Mutating a nanobody against a Thalassobaculum cupin

The target is a cupin domain-containing protein from Thalassobaculum sp., possibly a single domain of it: MTTTPERGQSIPDASHLYEVERRARHLERPGFRITELQLSPDQTVPWHSHTHVGDTFYVLDGRMRLFLQAPKESVELGPGESYAVAPGRPHLVTNAGDASLTFLVLQGVGQYDYVPLVSRA

The starting binder is a nanobody, numbered sequentially along its chain: QVQLVESGGGLVQPGGSLRLSCAASGFTLSNAITSWVRQAPGEGFEWVSSIGRSGRTYDGDSAKGRFTTSRDDAKNTLYLQMSNLQPEDTGVYYCATVYKDSSGRLSDSWGQGTQVTVSS

A model of the two together, with the target as the first chain:
């Protein structure tokens, strides 16, 4: 299977811009990254947008409140729930609960392909 | 009713300084997480800085070493002291807050912005 990402560049690392209780990088490829973050009630991922990649948030534990602009929106997510933020859309990730919030951030682009394997020789 | 009003923007020469203010009403800044965010013409938003409930500040790359965020709890006002301004700092500066509303839920609010123009 061959993927052809539009640019093939690594997603910039913004981890130096905010504090978290815990961070784990699960996967990084050109144009795709999976990061796990854990936030206290007072910590956020600050307001930002991405020109080319989208963010998909997937909550593992706790409750997230996601704030967006262009247009203005807010979404609350519990465990097992997700929300995809389109490229260019400003957003802020906050912890809506009193305990730690743990979630995945899936970032990237790419074309899907499915090449079935044919049985029998 | 939550309101944020930015002020203090203007035209300044490169290397100059400005102090922006964000007057808050309808909530207490020390119970909220509040940020400065800017937008240059034709570009996306850029996070400048944040201040947490405890008063701890967090700076984006554009702010480190040049901008200082502070909060006056008696006036319920957030400040951004900007120094050594450059043309790349030109844009509309917003304050944006996340506060607990009367139902106990987090809600956001943005001010209308104040224009900063750095040019010779």
């Amino acid at each position: 299977m061959t993927t052809t990402p539009e640019r093939g560049q690594s997603i910039p690392d913004a981890s130096h811009l905010y504090e978290v209780e815990r961070r784990a990088r699960h996967l990084e490829r050109p144009g795709f990254r999976i990061t796990e973050l854990q936030l206290s009630p007072d910590q956020t991922v600050p307001w930002h947008s991405h020109t080319h990649v989208g963010d998909t948030f997937y909550v593992l534990d706790g409750r997230m409140r996601l704030f967006l602009q262009a247009p203005k929106e807010s979404v609350e997510l519990g465990p097992g729930e997700s929300y995809a933020v389109a490229p260019g859309r400003p957003h802020l990730v906050t912890n809506a609960g009193d305990a730690s919030l743990t979630f995945l951030v899936l970032q990237g682009v790419g074309q899907y392909d499915y090449v079935p394997l044919v049985s029998r020789a | 009713q939550v309101q944020l009003v930015e002020s203090g923007g203007g035209l300044v020469q490169p290397g100059g300084s400005l102090r922006l203010s964000c007057a808050a009403s309808g909530f207490t800044l020390s119970n909220a997480i509040t940020s400065w965010v800017r937008q240059a013409p034709g570009e996306g938003f850029e996070w400048v800085s944040s201040i947490g409930r405890s008063g701890r500040t967090y700076d984006g790359d554009s702010a480190k070493g040049r901008f200082t965020t502070s909060r006056d709890d008696a006036k319920n006002t957030l400040y951004l002291q900007m120094s050594n301004l450059q043309p790349e700092d030109t844009g509309v500066y917003y304050c944006a807050t996340v506060y607990k509303d009367s139902s106990g839920r987090l809600s956001d609010s943005w001010g209308q912005g104040t224009q900063v123009t750095v040019s010779s």

All structures and binding effects here come from computation, not measurement.

Hypothetically, would S107W make this binder worse or better at binding the target?

Prediction: Worse. The binder's Ser107, in CDR3, only grazes the target's Phe67. With tryptophan there, no reliable complex emerges, perhaps because the large ring is hard to accommodate. The starting design remains the template, the best design so far.

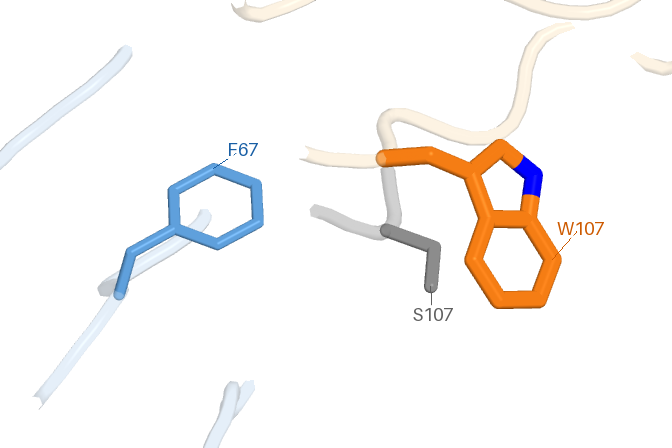
S107W beside the target's Phe67, with the old side chain gray, the new one orange and target residues blue. The close-ups each come from a single predicted structure, whose polar contacts are dashed; the discussion ignores those that don't recur across predictions.

Does the S35G+R56Q+D108Q variant bind better or worse than the template?

Prediction: Far worse, with no dependable pose. In the template, Ser35 in CDR1 brushes the target's Trp47, Arg56 in CDR2 forms a salt bridge with the target's Glu19, and Asp108 in CDR3 pairs with its Lys72 while resting on Phe67. Neutral glutamines cannot form salt bridges, a plausible cause, although glycine may also contribute.

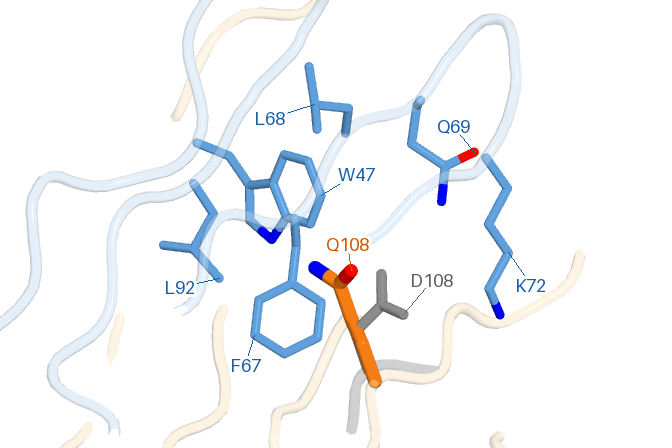
D108Q overlaid on the template's pose, near the target's Trp47, Phe67 and Lys72.

If the L106R variant were made, would it lose grip on the target?

Prediction: Yes, its grip would loosen greatly. The binder's Leu106, in CDR3, lies against the target's Phe67 and makes a backbone hydrogen bond to Arg65 on the same strand. The variant finds no convincing placement. Arginine probably spoils leucine's close hydrophobic fit, and its charge may be unwelcome beside Arg65.

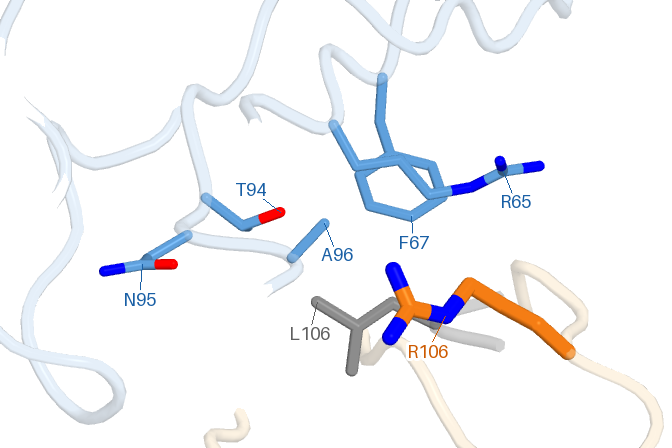
L106R overlaid on the template's pose, near the target's Arg65 and Phe67.

Does S35R+D108L bind more tightly than the template?

Prediction: No, much less tightly, and its pose is uncertain. Leucine could in principle cover the target's Phe67, but it cannot replace the binder's salt bridge from Asp108 to Lys72. Arginine also puts a long, charged side chain where Ser35 just reaches the target's Trp47. Either could be responsible.

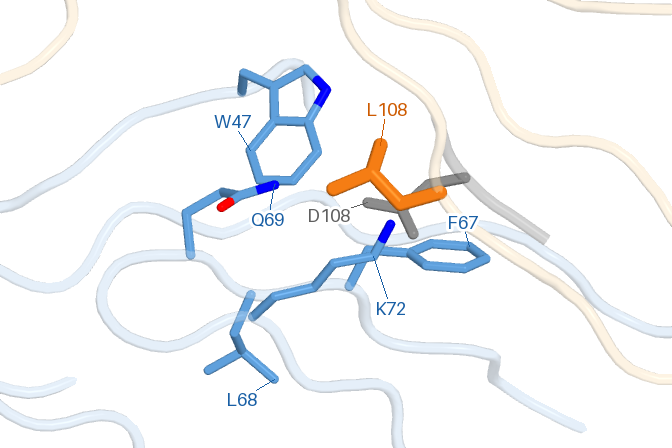
D108L overlaid on the template's pose, near the target's Phe67, Gln69 and Lys72.

K100R+S107D: keep or toss, binding-wise?

Prediction: Either; binding is about the same. In CDR3, Lys100 only skims the target's Asp98, whereas Arg100 hydrogen-bonds to the backbone of the target's Ala96. The binder's Asp107 grazes Phe67 just as serine does. The added bond brings no net gain in this pairing, and the template is unchanged.

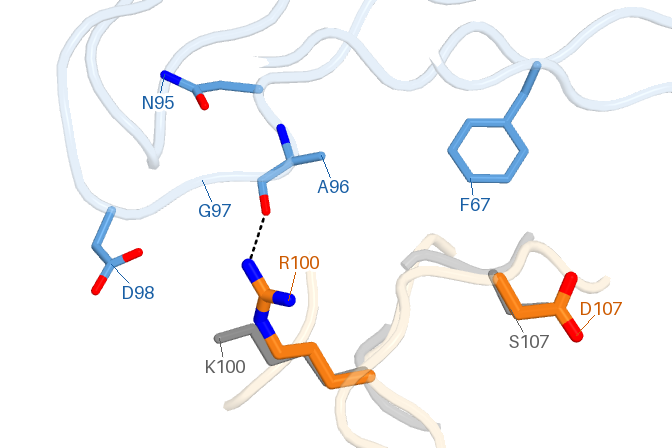
K100R+S107D with the target's Phe67, Ala96 and Asp98.

Would L106Y+S107D make the binder worse or better?

Prediction: Far worse. The template's Leu106 touches the target's Arg65 and Phe67, but the variant has no trustworthy pose. Since S107D is tolerated alongside K100R, suspicion falls on tyrosine, whose broad, rigid ring may fit poorly in leucine's place.

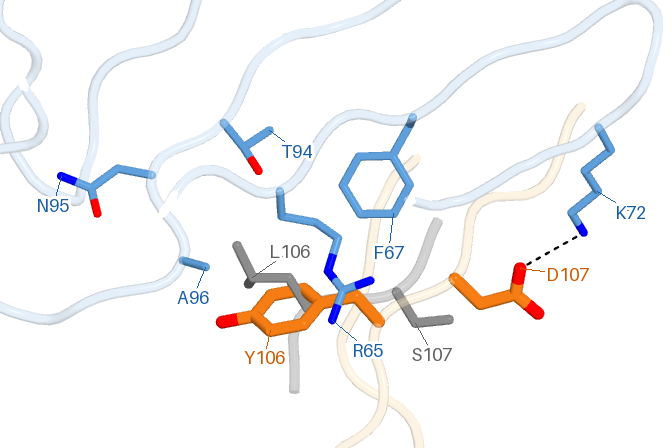
L106Y+S107D with the target's Arg65, Phe67 and Lys72.

Suppose I order S35T+R56I. Does it bind better or worse than the template?

Prediction: Much worse, with no clear binding arrangement. Threonine adds a methyl group near the target's Trp47, and isoleucine removes the charge that pairs the binder's Arg56 with the target's Glu19. Losing that pair is a reasonable explanation, but the mutations are not separated.

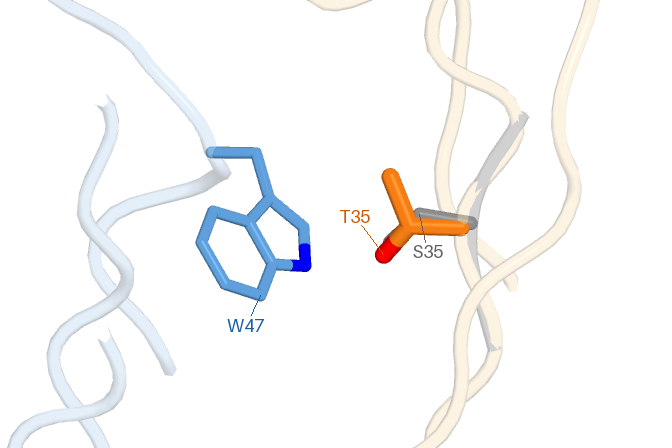
S35T overlaid on the template's pose, beside the target's Trp47.

Would the S35D+Y58W variant lose grip on the target?

Prediction: No, its grip would tighten. Where Ser35 hardly reaches the target's Trp47, Asp35 packs against it and hydrogen-bonds to its backbone. In CDR2, Trp58 rests on the target's Glu19 as tyrosine does, and the binder's Val98 gains contact with Leu92. The new bond may help, though neither mutation can claim sole credit. This variant becomes the template.

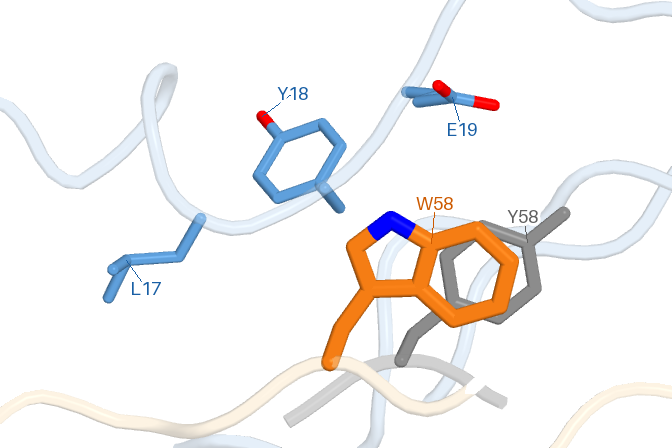
Y58W beside the target's Leu17, Tyr18 and Glu19.

Does R56N+A96E bind more tightly than the new template?

Prediction: No, less tightly. Asn56 gives up the salt bridge to the target's Glu19 and makes no lasting contact. The binder's Ala96, in CDR3, nestles against the target's Trp47, whereas glutamate only brushes Trp47 and Leu92, hydrophobic neighbors that likely suit a charge poorly. The binder's Asp35 also loses its hold on Trp47, and Val98 leaves Leu92.

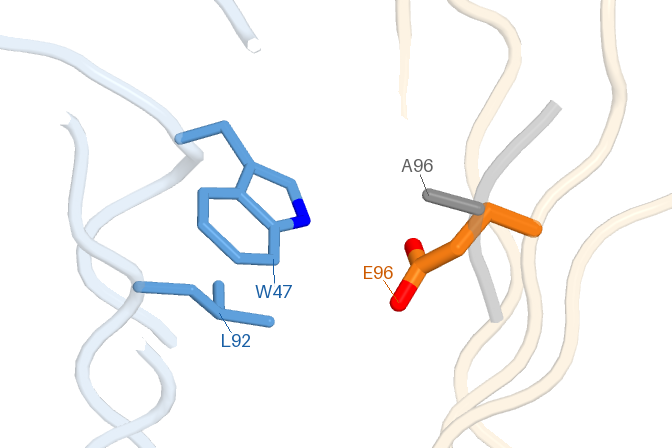
The binder's A96E beside the target's Trp47 and Leu92.

D59P+L106I: keep or toss?

Prediction: Toss; binding worsens sharply and the pose is unresolved. The template's Leu106 fits against the target's Phe67 and Ala96, and isoleucine, though equally greasy, branches nearer the backbone. Shape may therefore matter here. However, proline could also distort CDR2 at Asp59, which lightly touches the target's Leu17.

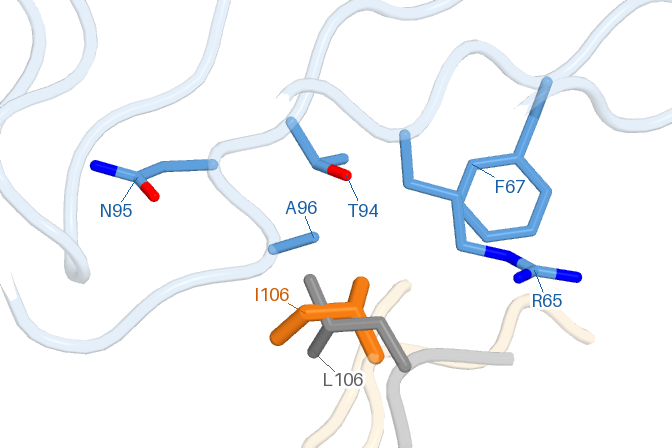
L106I with the target's Arg65, Phe67 and Ala96.

Hypothetically, would D35S+W58F make binding worse or better?

Prediction: Far worse, with no credible pose. Serine gives up Asp35's hold on the target's Trp47, and phenylalanine replaces the larger ring lying on Glu19. Yet the variant differs from the starting design only by lacking Tyr58's hydroxyl, so the contacts do not readily explain so large a drop.

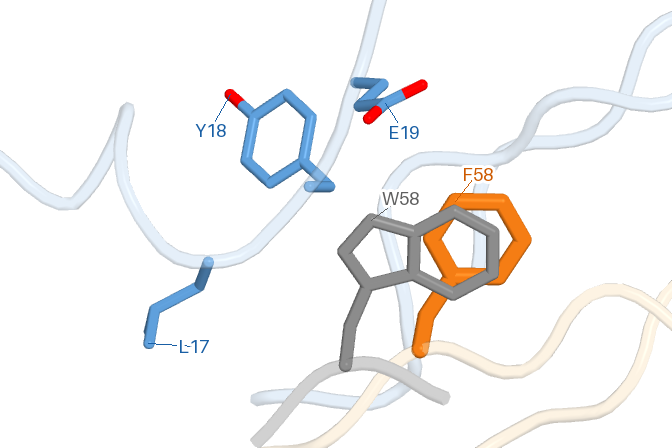
W58F beside the target's Leu17, Tyr18 and Glu19.

Does the R56N+W58R+V98M variant bind better or worse than the template?

Prediction: Much worse, and it cannot be placed reliably. The binder's Arg56 and Trp58 both engage the target's Glu19, and moving the positive charge to position 58 evidently does not rescue the design. The longer methionine may also crowd the spot where Val98, in CDR3, meets the target's Leu92 and Thr94.

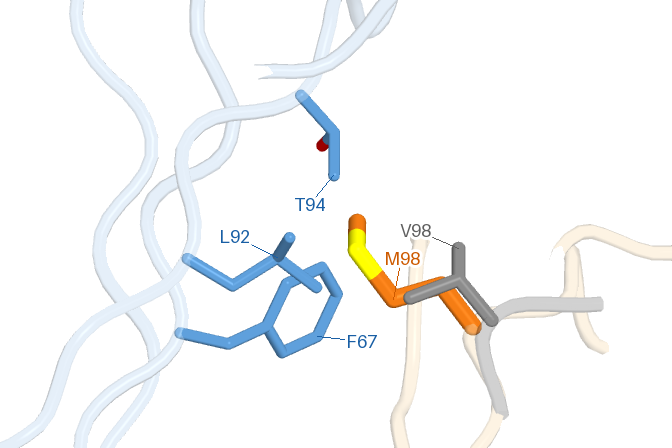
V98M overlaid on the template's pose, near the target's Phe67, Leu92 and Thr94.

If R53L+W58L were made, would it lose grip?

Prediction: Yes, its grip would loosen. In CDR2, Leu53 lies against the target's Asp42 and bonds to it through the backbone, but lacks Arg53's salt bridge. Leu58 still contacts the target's Glu19, while the binder's Asp35 loses its hydrogen bond to the target's Trp47. The missing polar links probably account for the decline.

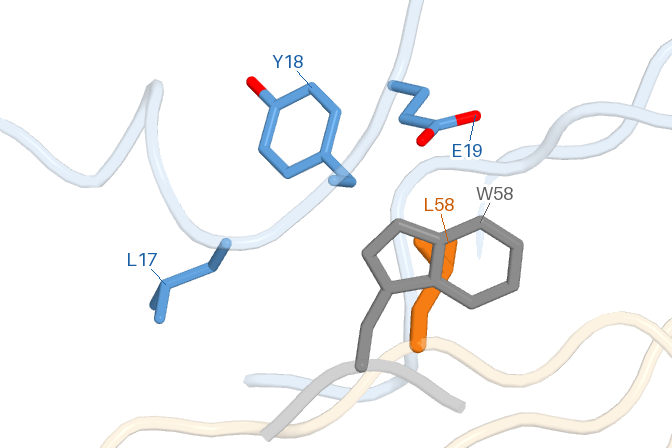
W58L beside the target's Leu17, Tyr18 and Glu19.

Does G52Y bind more tightly than the template?

Prediction: Yes, more tightly. The binder's Gly52, in CDR2, has no persistent target contact. Tyrosine spreads across the target's Asp42, Gln43 and Thr44 and hydrogen-bonds to Thr44, while the binder's Trp58 gains contact with His16 and Leu17. A ring with a hydroxyl seems well suited to covering this polar loop. The gain belongs to this single mutation, which joins the template.

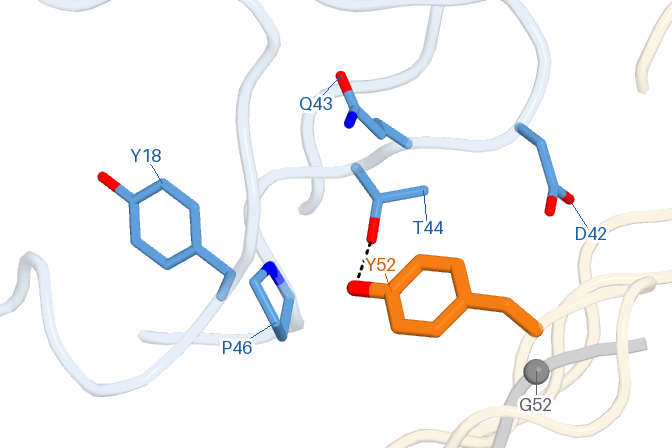
G52Y with the target's Asp42, Gln43 and Thr44.

R53I+L106Y: keep or toss, binding-wise?

Prediction: Toss; binding worsens greatly, and the binder sits differently. The template's Arg53 bonds to the target's Pro41 backbone and Asp42, but Ile53 ends up at the target's Val118 and Ser119. Tyr106 meets Thr44, Phe67 and Thr94, without leucine's backbone bond to Arg65. Disturbing both anchors probably unseats the original pose.

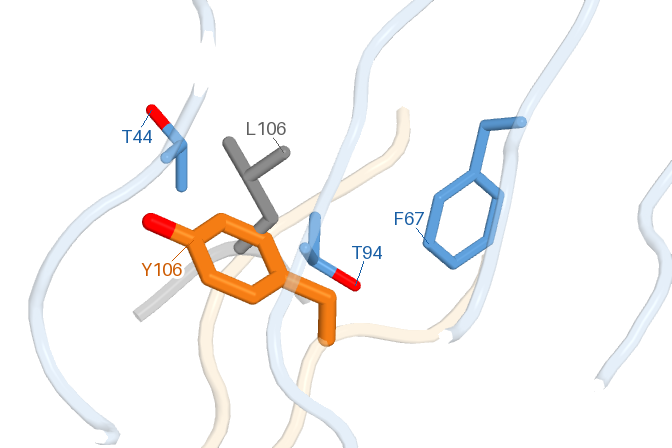
L106Y near the target's Thr44, Phe67 and Thr94, with the template overlaid on the variant's pose.

Would T34S+K100R make this binder worse or better?

Prediction: Better. Neither threonine nor serine at CDR1 position 34 keeps contact with the target. Arg100 again trades lysine's glancing touch on the target's Asp98 for a bond to its Ala96 backbone. The binder's Leu106 now packs against Arg65, although Asp35 loses its hydrogen bond to the target's Trp47. Arginine's reach may help, but its earlier pairing gives no gain, so credit is uncertain. Both mutations are carried forward.

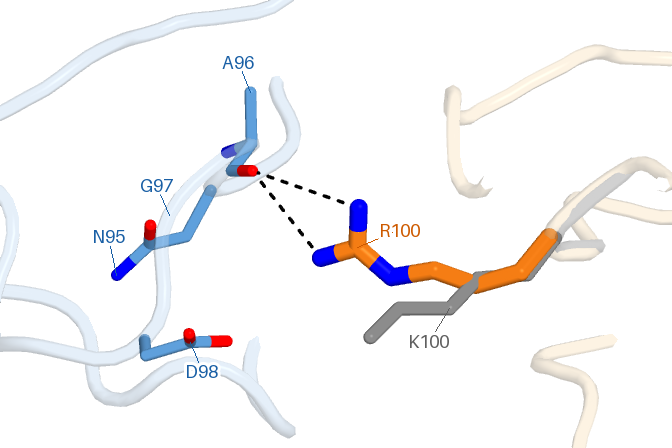
K100R beside the target's Ala96, Gly97 and Asp98.

If I order N31D+D35S+W58D, should I expect better or worse binding than the template's?

Prediction: Better. Position 31 in CDR1 stays clear of the target, and Ser35 only grazes the target's Trp47, which Asp35 packs against. Trp58 spans the target's His16 through Glu19, whereas Asp58 touches just Tyr18. Elsewhere, the binder's Ser54 gains hydrogen bonds to Asp42 and Arg56 settles against Glu19. CDR2 may seat better overall, though no mutation is isolated. This becomes the template.

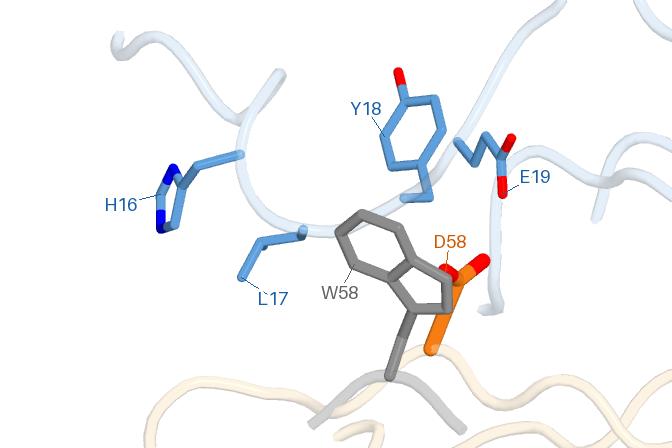
W58D with the target's His16, Leu17, Tyr18 and Glu19.

Would Y52R+L106Y+S107D lose grip on the target?

Prediction: Yes, by a wide margin. Arg52 gains a salt bridge to the target's Glu19 and still touches Asp42, but abandons tyrosine's contacts with Gln43 and Thr44. Tyr106 keeps leucine's packing partners yet loses the backbone bond to Arg65. Asp107 pairs with the target's Lys72, while the binder's Arg53 loses its salt bridge to Asp42. The new charge pairs, and added contacts from the binder's Ile33, Val98 and Asp108, apparently cannot offset these losses. The template stands.

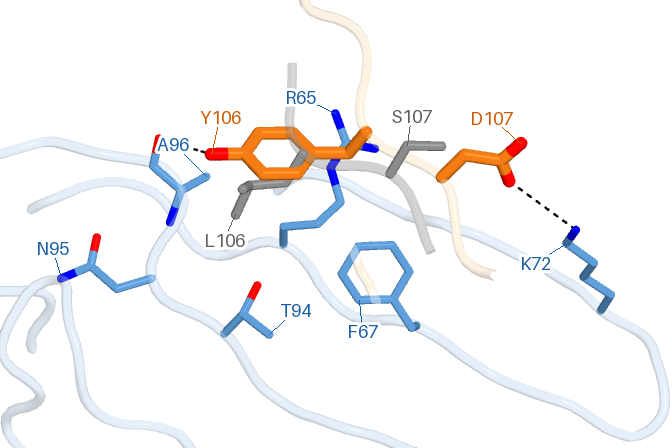
L106Y+S107D with the target's Arg65, Phe67 and Lys72.

The best design overall carries N31D+T34S+G52Y+Y58D+K100R relative to the start, with position 35 back at serine. It has a confidently modelled interface and is predicted to bind far better than the starting design.

Its sequence is: QVQLVESGGGLVQPGGSLRLSCAASGFTLSDAISSWVRQAPGEGFEWVSSIYRSGRTDDGDSAKGRFTTSRDDAKNTLYLQMSNLQPEDTGVYYCATVYRDSSGRLSDSWGQGTQVTVSS

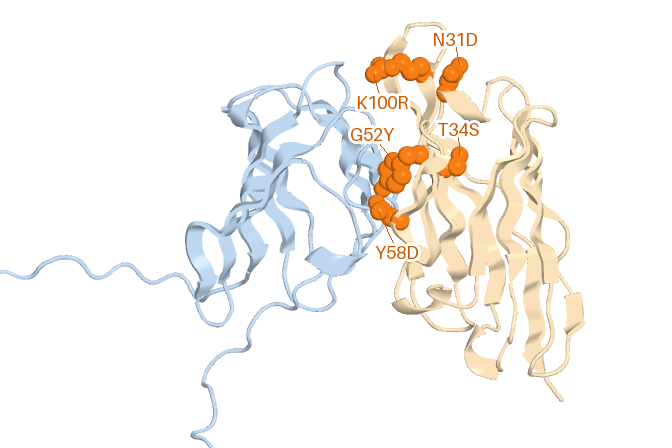
The final complex, with the target pale blue, the binder pale orange and side chains that differ from the start as orange spheres.

What does this target want from a binder?

The predictions favor a CDR2 that covers the target's Pro41 to Thr44 loop, with tyrosine at binder position 52, the clearest single gain, and Ser54 bonding to Asp42. They favor Arg53 and Arg56 facing the target's Asp42 and Glu19, and Asp108 facing Lys72. Every variant replacing one of these charges fares worse, though always alongside other mutations.

On the target's Phe67 face, they favor leucine at binder position 106, with its backbone bond to Arg65, and compact Val98 nearby. Arg100 adds a bond to the target's Ala96 backbone. The binder's Ile33 rests on Asp42 and Thr44, while its framework Val37, Trp47 and Trp110 provide hydrophobic packing around the target's Trp47, and Asp61 bonds to His16. Positions 35 and 58 depend on context: aspartate with tryptophan and serine with aspartate each appear in an improved design.

The predictions argue against tryptophan at binder position 107, against arginine at 106 and, less directly, against tyrosine or isoleucine at 106 and glutamate at 96. They also discourage trading established anchors for new salt bridges.